How does a small protein grip a surface where oily side chains lie next to charged ones? That was the problem posed by this ABM domain-containing protein from Marasmiaceae. Its site combined leucine, isoleucine, valine and phenylalanine, which favor burial, with glutamates and an arginine, which need water or a polar partner.

The target sequence: MPITEFATLTFNTPISTAPLPELLQHLSTNQSAWSGYPLLFFVDTSDPNIIYLVSGWESVAAHQKWIESNENQELLRLFGPYVEITGFSHLEVNFDEVPREQGFLTVSKGDVDTGDSDSEAVWSGSGADLEDEKRPIFRLMFYHDMLASAEGIIMMRRLSNL

The starting design, a 65-residue minibinder: MSDEGLTPEEKREKREAKMWRLFKEFYMFLFSYMKDNNGGEISPEEFKRLMKEFKARAKKELEKQ

The binder's first helix supplied most of the contacts, with the rest coming from a loop and a second helix. All structures and changes in binding described here were computed, and none was measured.

## Positions 13 and 20

The first mutant had arginine in place of Glu13 and alanine in place of Trp20, both in the first helix. Glu13 had no steady partner, while Trp20 lay against the target's Ile3, Ser59, Val60, His90, Leu130 and Glu131. Predicted affinity was far higher, and this mutant became the current lead.

Ala20 kept only Glu131, and Arg13 sat near a like charge, the target's Arg135. Neither looked like a gain. Perhaps the tryptophan had been too bulky for the helix to settle well, but the two substitutions were never separated.

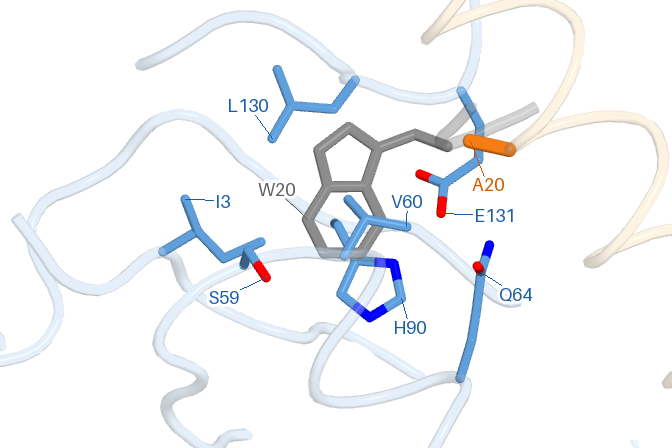
Alanine in place of Trp20 near the target's Val60, His90, Leu130 and Glu131, with the old side chain gray, the new one orange and target residues blue. Only one of the repeated predictions is pictured each time, with dashes for its possible hydrogen bonds; a bond that most other predictions lack is treated as absent in the text.

## Position 19

Next came arginine in place of Met19, a first-helix residue with no lasting target contact. The substitution was predicted to boost binding and was carried forward.

The arginine found no steady partner in this model either, so contacts did not explain the gain. A charged side chain may simply have suited an exposed position near an acidic surface.

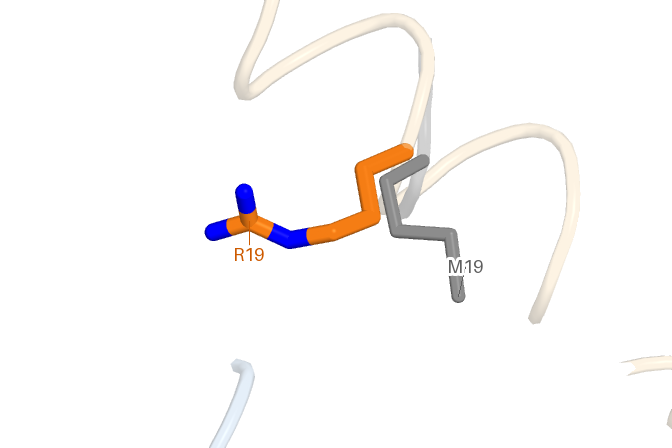
Arginine in place of Met19, with no target residue near enough to draw.

## Positions 27 and 42

This mutant combined glycine in place of Tyr27 with methionine in place of Ile42. In the first helix, Tyr27 touched the target's Ile67, Ile85 and Phe88 and hydrogen-bonded to Asn72; in the loop, Ile42 only grazed the target's Leu76 and Arg77. Predicted affinity was far lower, and the lead stood.

The model could not place the binder with confidence. Glycine removed a large ring and tends to loosen helices, making it the likelier culprit, though methionine may have contributed.

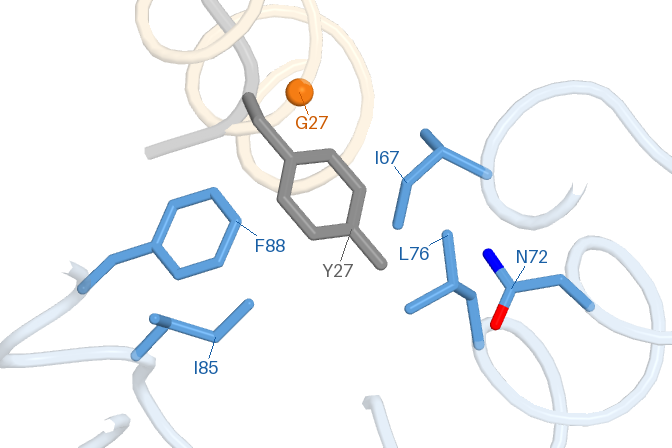
Glycine in place of Tyr27, with the target's Ile67, Asn72, Leu76, Ile85 and Phe88.

## Positions 17 and 35

Along the first helix, valine went in place of Ala17 and asparagine in place of Lys35. Ala17 had touched the target's Glu133, and Lys35 had formed a salt bridge with the target's Glu84. The pair was expected to hurt binding and was dropped.

Val17 met the target's Glu131, Asp132 and Glu133, while Asn35 hydrogen-bonded to the backbone of its Val83. The salt bridges from binder positions 21 and 35 disappeared. Putting a greasy, helix-unfriendly valine among acids could have been costly, as could losing the lysine's charge.

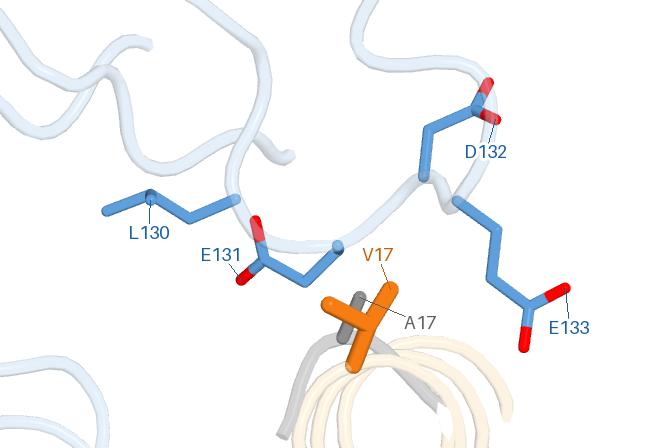
Valine in place of Ala17, beside the target's loop from Leu130 to Glu133.

## Positions 17 and 21

Then came asparagine in place of Ala17 and lysine in place of Arg21. Both original residues met the target's Glu133, the arginine through a salt bridge, and Arg21 also touched Glu131. These substitutions were predicted to diminish binding sharply and were not kept.

Asn17 hydrogen-bonded to the target's Asp132 backbone and touched Arg135; Lys21 retained only Glu131. Asparagine, like valine, forms helices less readily than alanine, a possible common cause that neither mutant isolated.

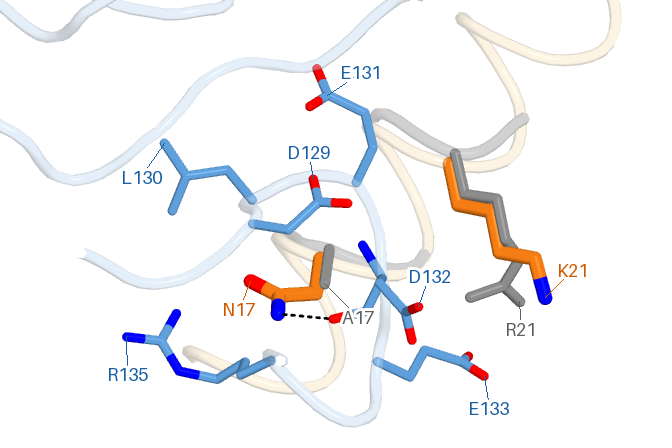
Asparagine in place of Ala17 and lysine in place of Arg21, near the target's Glu131, Asp132, Glu133 and Arg135.

## Positions 34 and 47

Here there was glutamine in place of Met34, in the first helix, and tyrosine in place of Phe47, in the second. Both had rested on the target's Leu76, with Phe47 also reaching Glu68 and Gln73. Predicted affinity came out much lower, leaving the lead unchanged.

Gln34 hydrogen-bonded to the backbone of Leu76, and Tyr47 lost Glu68. Both substitutions brought polar groups toward an oily leucine, where shedding water may have cost more than the new bond repaid.

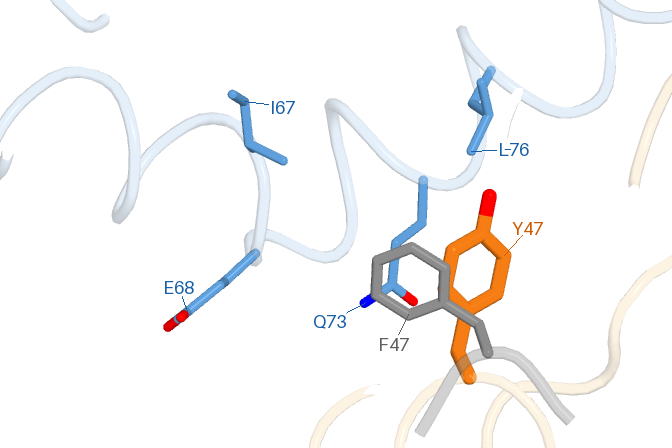
Tyrosine in place of Phe47, with the target's Ile67, Glu68, Gln73 and Leu76.

## Position 39

In the binder's loop, arginine was tried in place of Gly39, which just brushed the target's Pro81. It was expected to hurt binding badly and was set aside.

Arg39 made no steady contact, so the interface offered little explanation. Glycine can adopt backbone angles that strain other residues, and the turn between the helices may have needed that freedom.

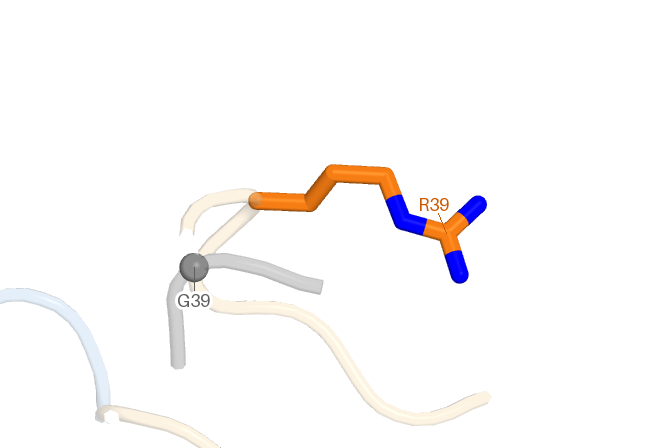
Arginine in place of Gly39, with no target residue within drawing range.

## Position 34

Glutamine in place of Met34, the methionine resting on the target's Leu76, was now tested alone. Predicted affinity was lower, and methionine stayed.

Gln34 still touched Leu76 and hydrogen-bonded to its backbone, suggesting that a nonpolar side chain was worth more here than that bond. The loss was smaller than with Tyr47 present, which implied that the tyrosine had added harm.

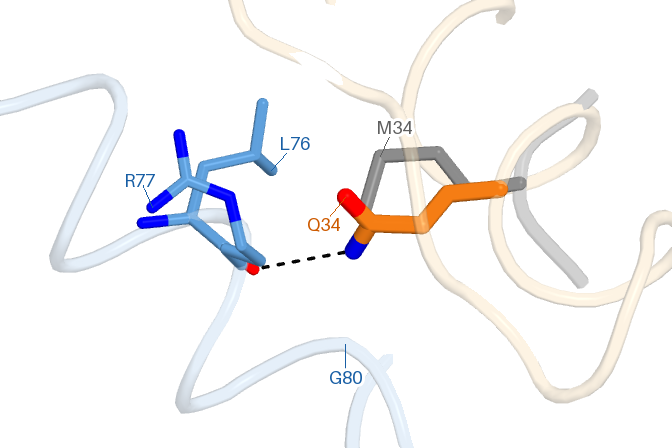
Glutamine in place of Met34, near the target's Leu76, Arg77 and Gly80.

## Position 31

The next mutant had leucine in place of Phe31, whose ring reached from the first helix to the target's Leu76, Val83 and Ile85. This was predicted to diminish binding, so the lead held.

Leu31 kept Leu76 and Ile85 but missed Val83. The broad ring probably covered this hydrophobic patch better than an aliphatic side chain could.

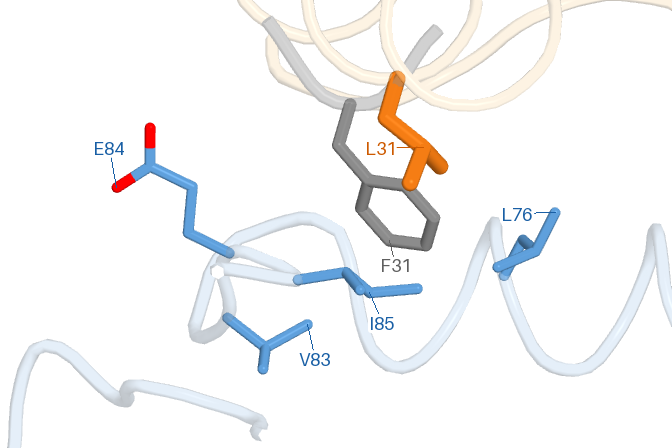
Leucine in place of Phe31, with the target's Leu76, Val83, Glu84 and Ile85.

## Position 27

Glutamine was then put in place of Tyr27, which lay on the target's Ile67, Ile85 and Phe88 and hydrogen-bonded to Asn72. The substitution was expected to hurt binding and went no further.

Gln27 reached both isoleucines but lost Phe88 and Asn72. As with glycine, the missing aromatic surface was a plausible cause.

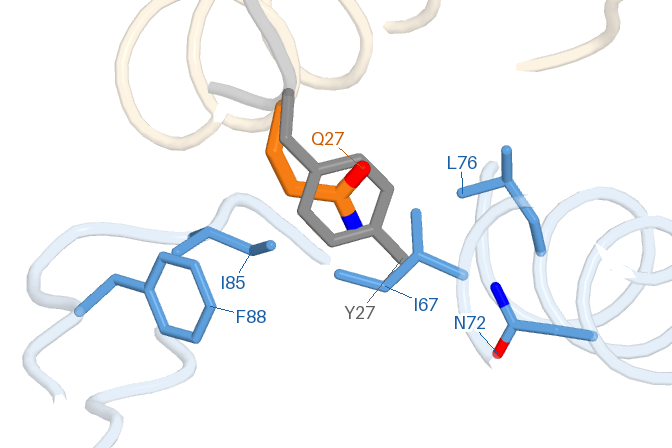
Glutamine in place of Tyr27, among the target's Ile67, Asn72, Leu76, Ile85 and Phe88.

## Position 47

Valine in place of Phe47 altered a residue that spanned the target's Glu68, Gln73 and Leu76. Predicted affinity was lower, and phenylalanine remained.

Val47 touched only Gln73. Taken with the tyrosine mutant, this suggested a position suited to a side chain both large and nonpolar.

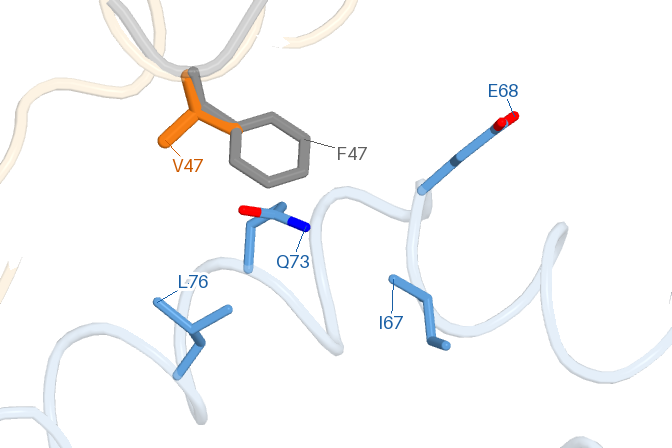
Valine in place of Phe47, facing the target's Ile67, Glu68, Gln73 and Leu76.

## Position 23

Back in the first helix, isoleucine went in place of Phe23, which touched the target's Gln64 and Ile67. It was expected to help binding, and this mutant became the current lead.

Ile23 kept both partners and added the target's Phe88. The binder's Glu16 gained hydrogen bonds to the target backbone at Val60 and Ala61, while its Lys14 and Ala17 left Glu133 and its Lys24 lost a hydrogen bond to the Phe88 backbone. A more compact hydrophobic side chain apparently let the helix sit closer to Val60.

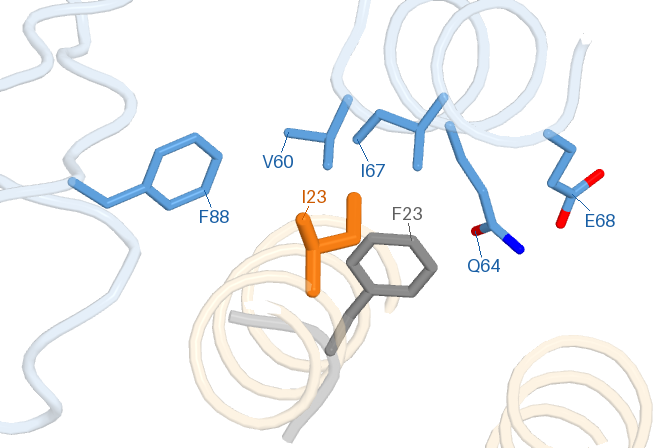
Isoleucine in place of Phe23, with the target's Val60, Gln64, Ile67 and Phe88.

## Positions 42 and 48

This mutant carried valine in place of Ile42 and alanine in place of Lys48. Ile42 now leaned on the target's Arg77 and hydrogen-bonded to it through its own backbone; Lys48, in the second helix, skimmed the target's Gln73. Predicted affinity was about the same, and the lead was retained.

Val42 lost the side-chain contact but preserved the hydrogen bond, and Ala48 still skimmed Gln73. The trimmed atoms seemed to have contributed little.

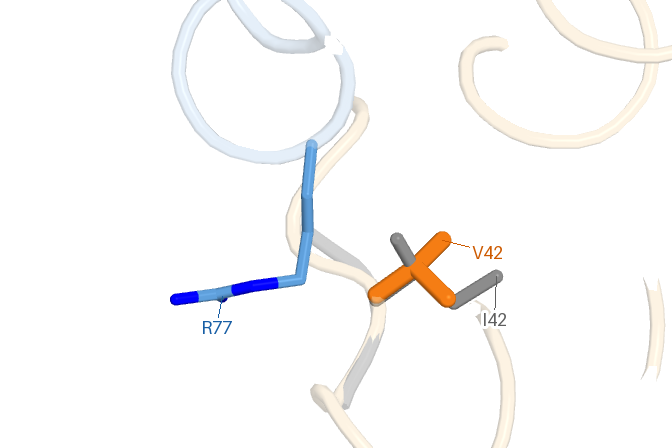
Valine in place of Ile42, next to the target's Arg77.

## Position 21

Glutamine in place of Arg21 changed a residue that touched the target's Glu131 and formed a salt bridge with Glu133. Binding was predicted to be essentially unchanged, and arginine stayed.

Gln21 kept only Glu131. The bridge was evidently dispensable, perhaps because water competed for both charges. That cast more suspicion on Asn17 in the earlier mutant containing Lys21.

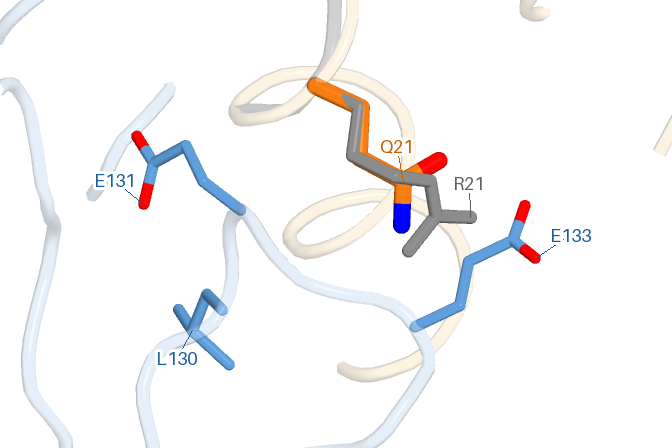
Glutamine in place of Arg21, near the target's Leu130, Glu131 and Glu133.

## Positions 23 and 47

Next were alanine in place of Ile23 and tyrosine in place of Phe47. Ile23 touched the target's Gln64, Ile67 and Phe88, while Phe47 now met its Gln73, Leu76 and Arg77. Together they were predicted to diminish binding greatly, and both were discarded.

The binder shifted, and its Glu16 lost the hydrogen bonds to the target backbone. Ala23 reached only Gln64, and Tyr47 lay against Glu68 and Gln73. Both positions had lost their hydrophobic partners, so either could have been responsible.

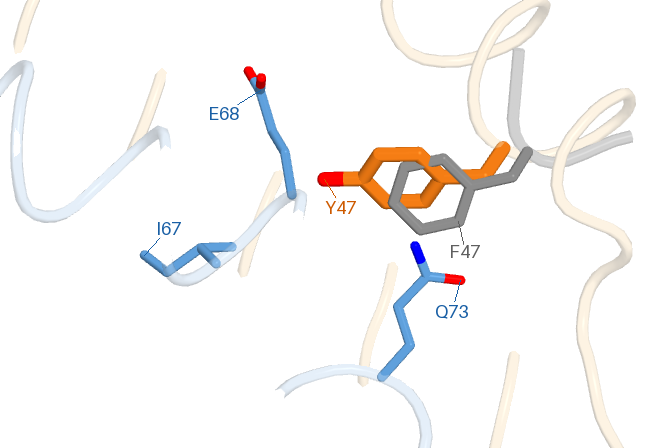
Tyrosine in place of Phe47 near the target's Ile67, Glu68 and Gln73, with the old binder overlaid on the new pose.

## Position 24

Leucine was tried in place of Lys24, a first-helix residue lying against the target's Phe88 and Glu131. It was expected neither to help nor to hurt appreciably, and was not adopted.

Leu24 kept both partners. Lysine's hydrocarbon stem had probably been doing the packing, a job leucine could share.

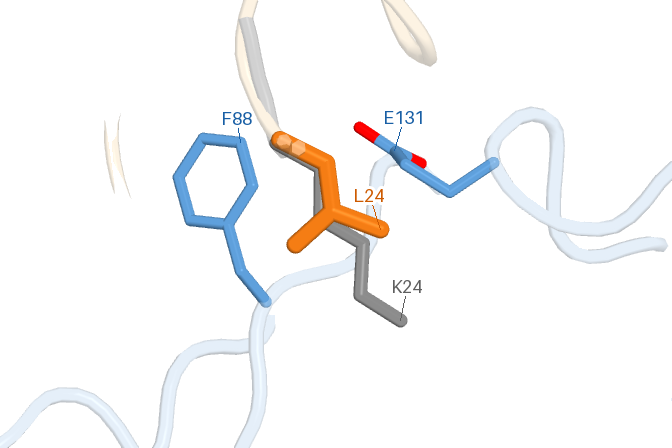
Leucine in place of Lys24, with the target's Phe88 and Glu131.

## Position 54

In the second helix, leucine went in place of Phe54, which touched the target's Gln64. Predicted affinity was lower, so the ring stayed.

Leu54 had no steady partner, and the binder's Met51 lost the target's Ile67 and Glu68. Although the binder's Phe26 and Leu30 gained contacts, the ring may have been needed to position the second helix.

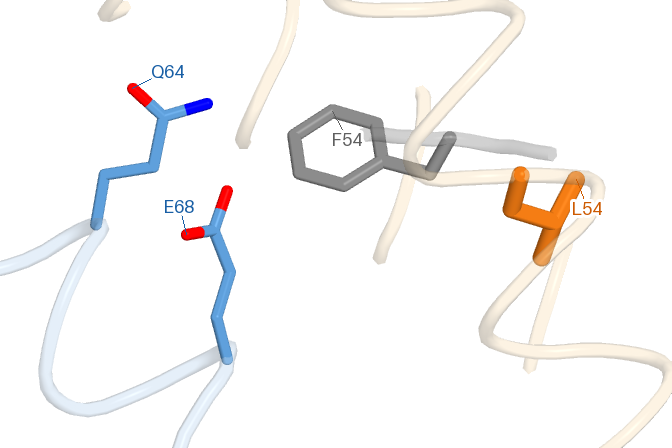
Leucine in place of Phe54, near the target's Gln64 and Glu68.

## Positions 31 and 51

This mutant had methionine in place of Phe31 and threonine in place of Met51, one in each helix. Phe31 covered the target's Leu76, Val83 and Ile85, and Met51 its Ile67, Glu68 and Gln73. The combination was expected to hurt binding and was rejected.

Met31 traded Leu76 for Glu84, and Thr51 fell short of Ile67. Each gave up a hydrophobic contact, and the blame could not be divided.

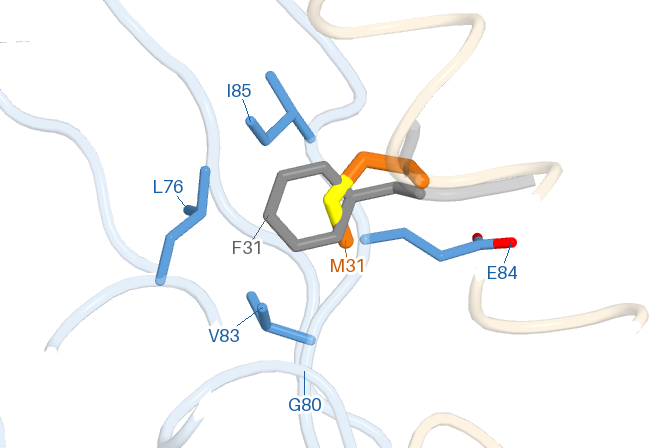
Methionine in place of Phe31, with the target's Leu76, Val83, Glu84 and Ile85.

## What the target favored

The best design carried arginine in place of Glu13 and of Met19, alanine in place of Trp20, and isoleucine in place of Phe23. Its predicted affinity was far higher than the starting design's, and its interface was modelled with confidence. In that model, Arg19 did reach the target, touching Val60 and Ala61 and hydrogen-bonding to Gln64.

Its sequence: MSDEGLTPEEKRRKREAKRARLIKEFYMFLFSYMKDNNGGEISPEEFKRLMKEFKARAKKELEKQ

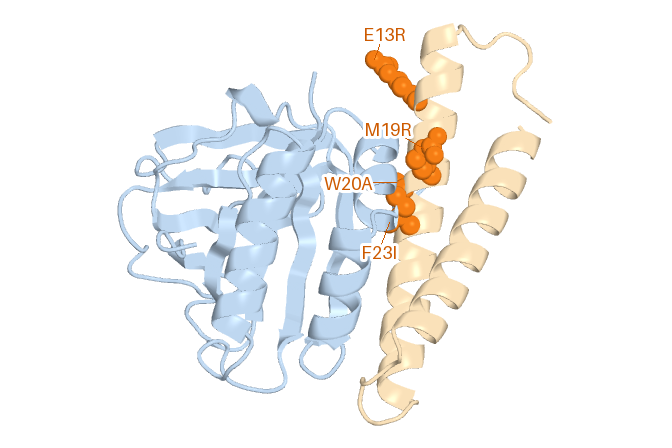
The final complex, with the target pale blue, the binder pale orange and side chains that differ from the start as orange spheres.

The predictions favored a binder that covered the target's Ile67, Leu76, Val83, Ile85 and Phe88 with well-fitted hydrophobic groups. The binder's Tyr27, Phe31 and Phe47 supplied rings there, supported by Met34 and Phe54, and possibly Met51. Position 23 did best with the more compact isoleucine. Toward the target's Val60, the favored design had Arg19 and a small Ala20, although the alanine was never tested alone. Positions 21 and 24 tolerated losing their charge.

The predictions argued against shrinking the rings at 27, 31, 47 and 54, adding polar groups at 34 and probably 47, or replacing the loop's Gly39 with arginine. Less certainly, they discouraged enlarging Ala17 or reducing position 23 to alanine. A new hydrogen bond was no guarantee of higher predicted affinity; close nonpolar fit was the more dependable guide.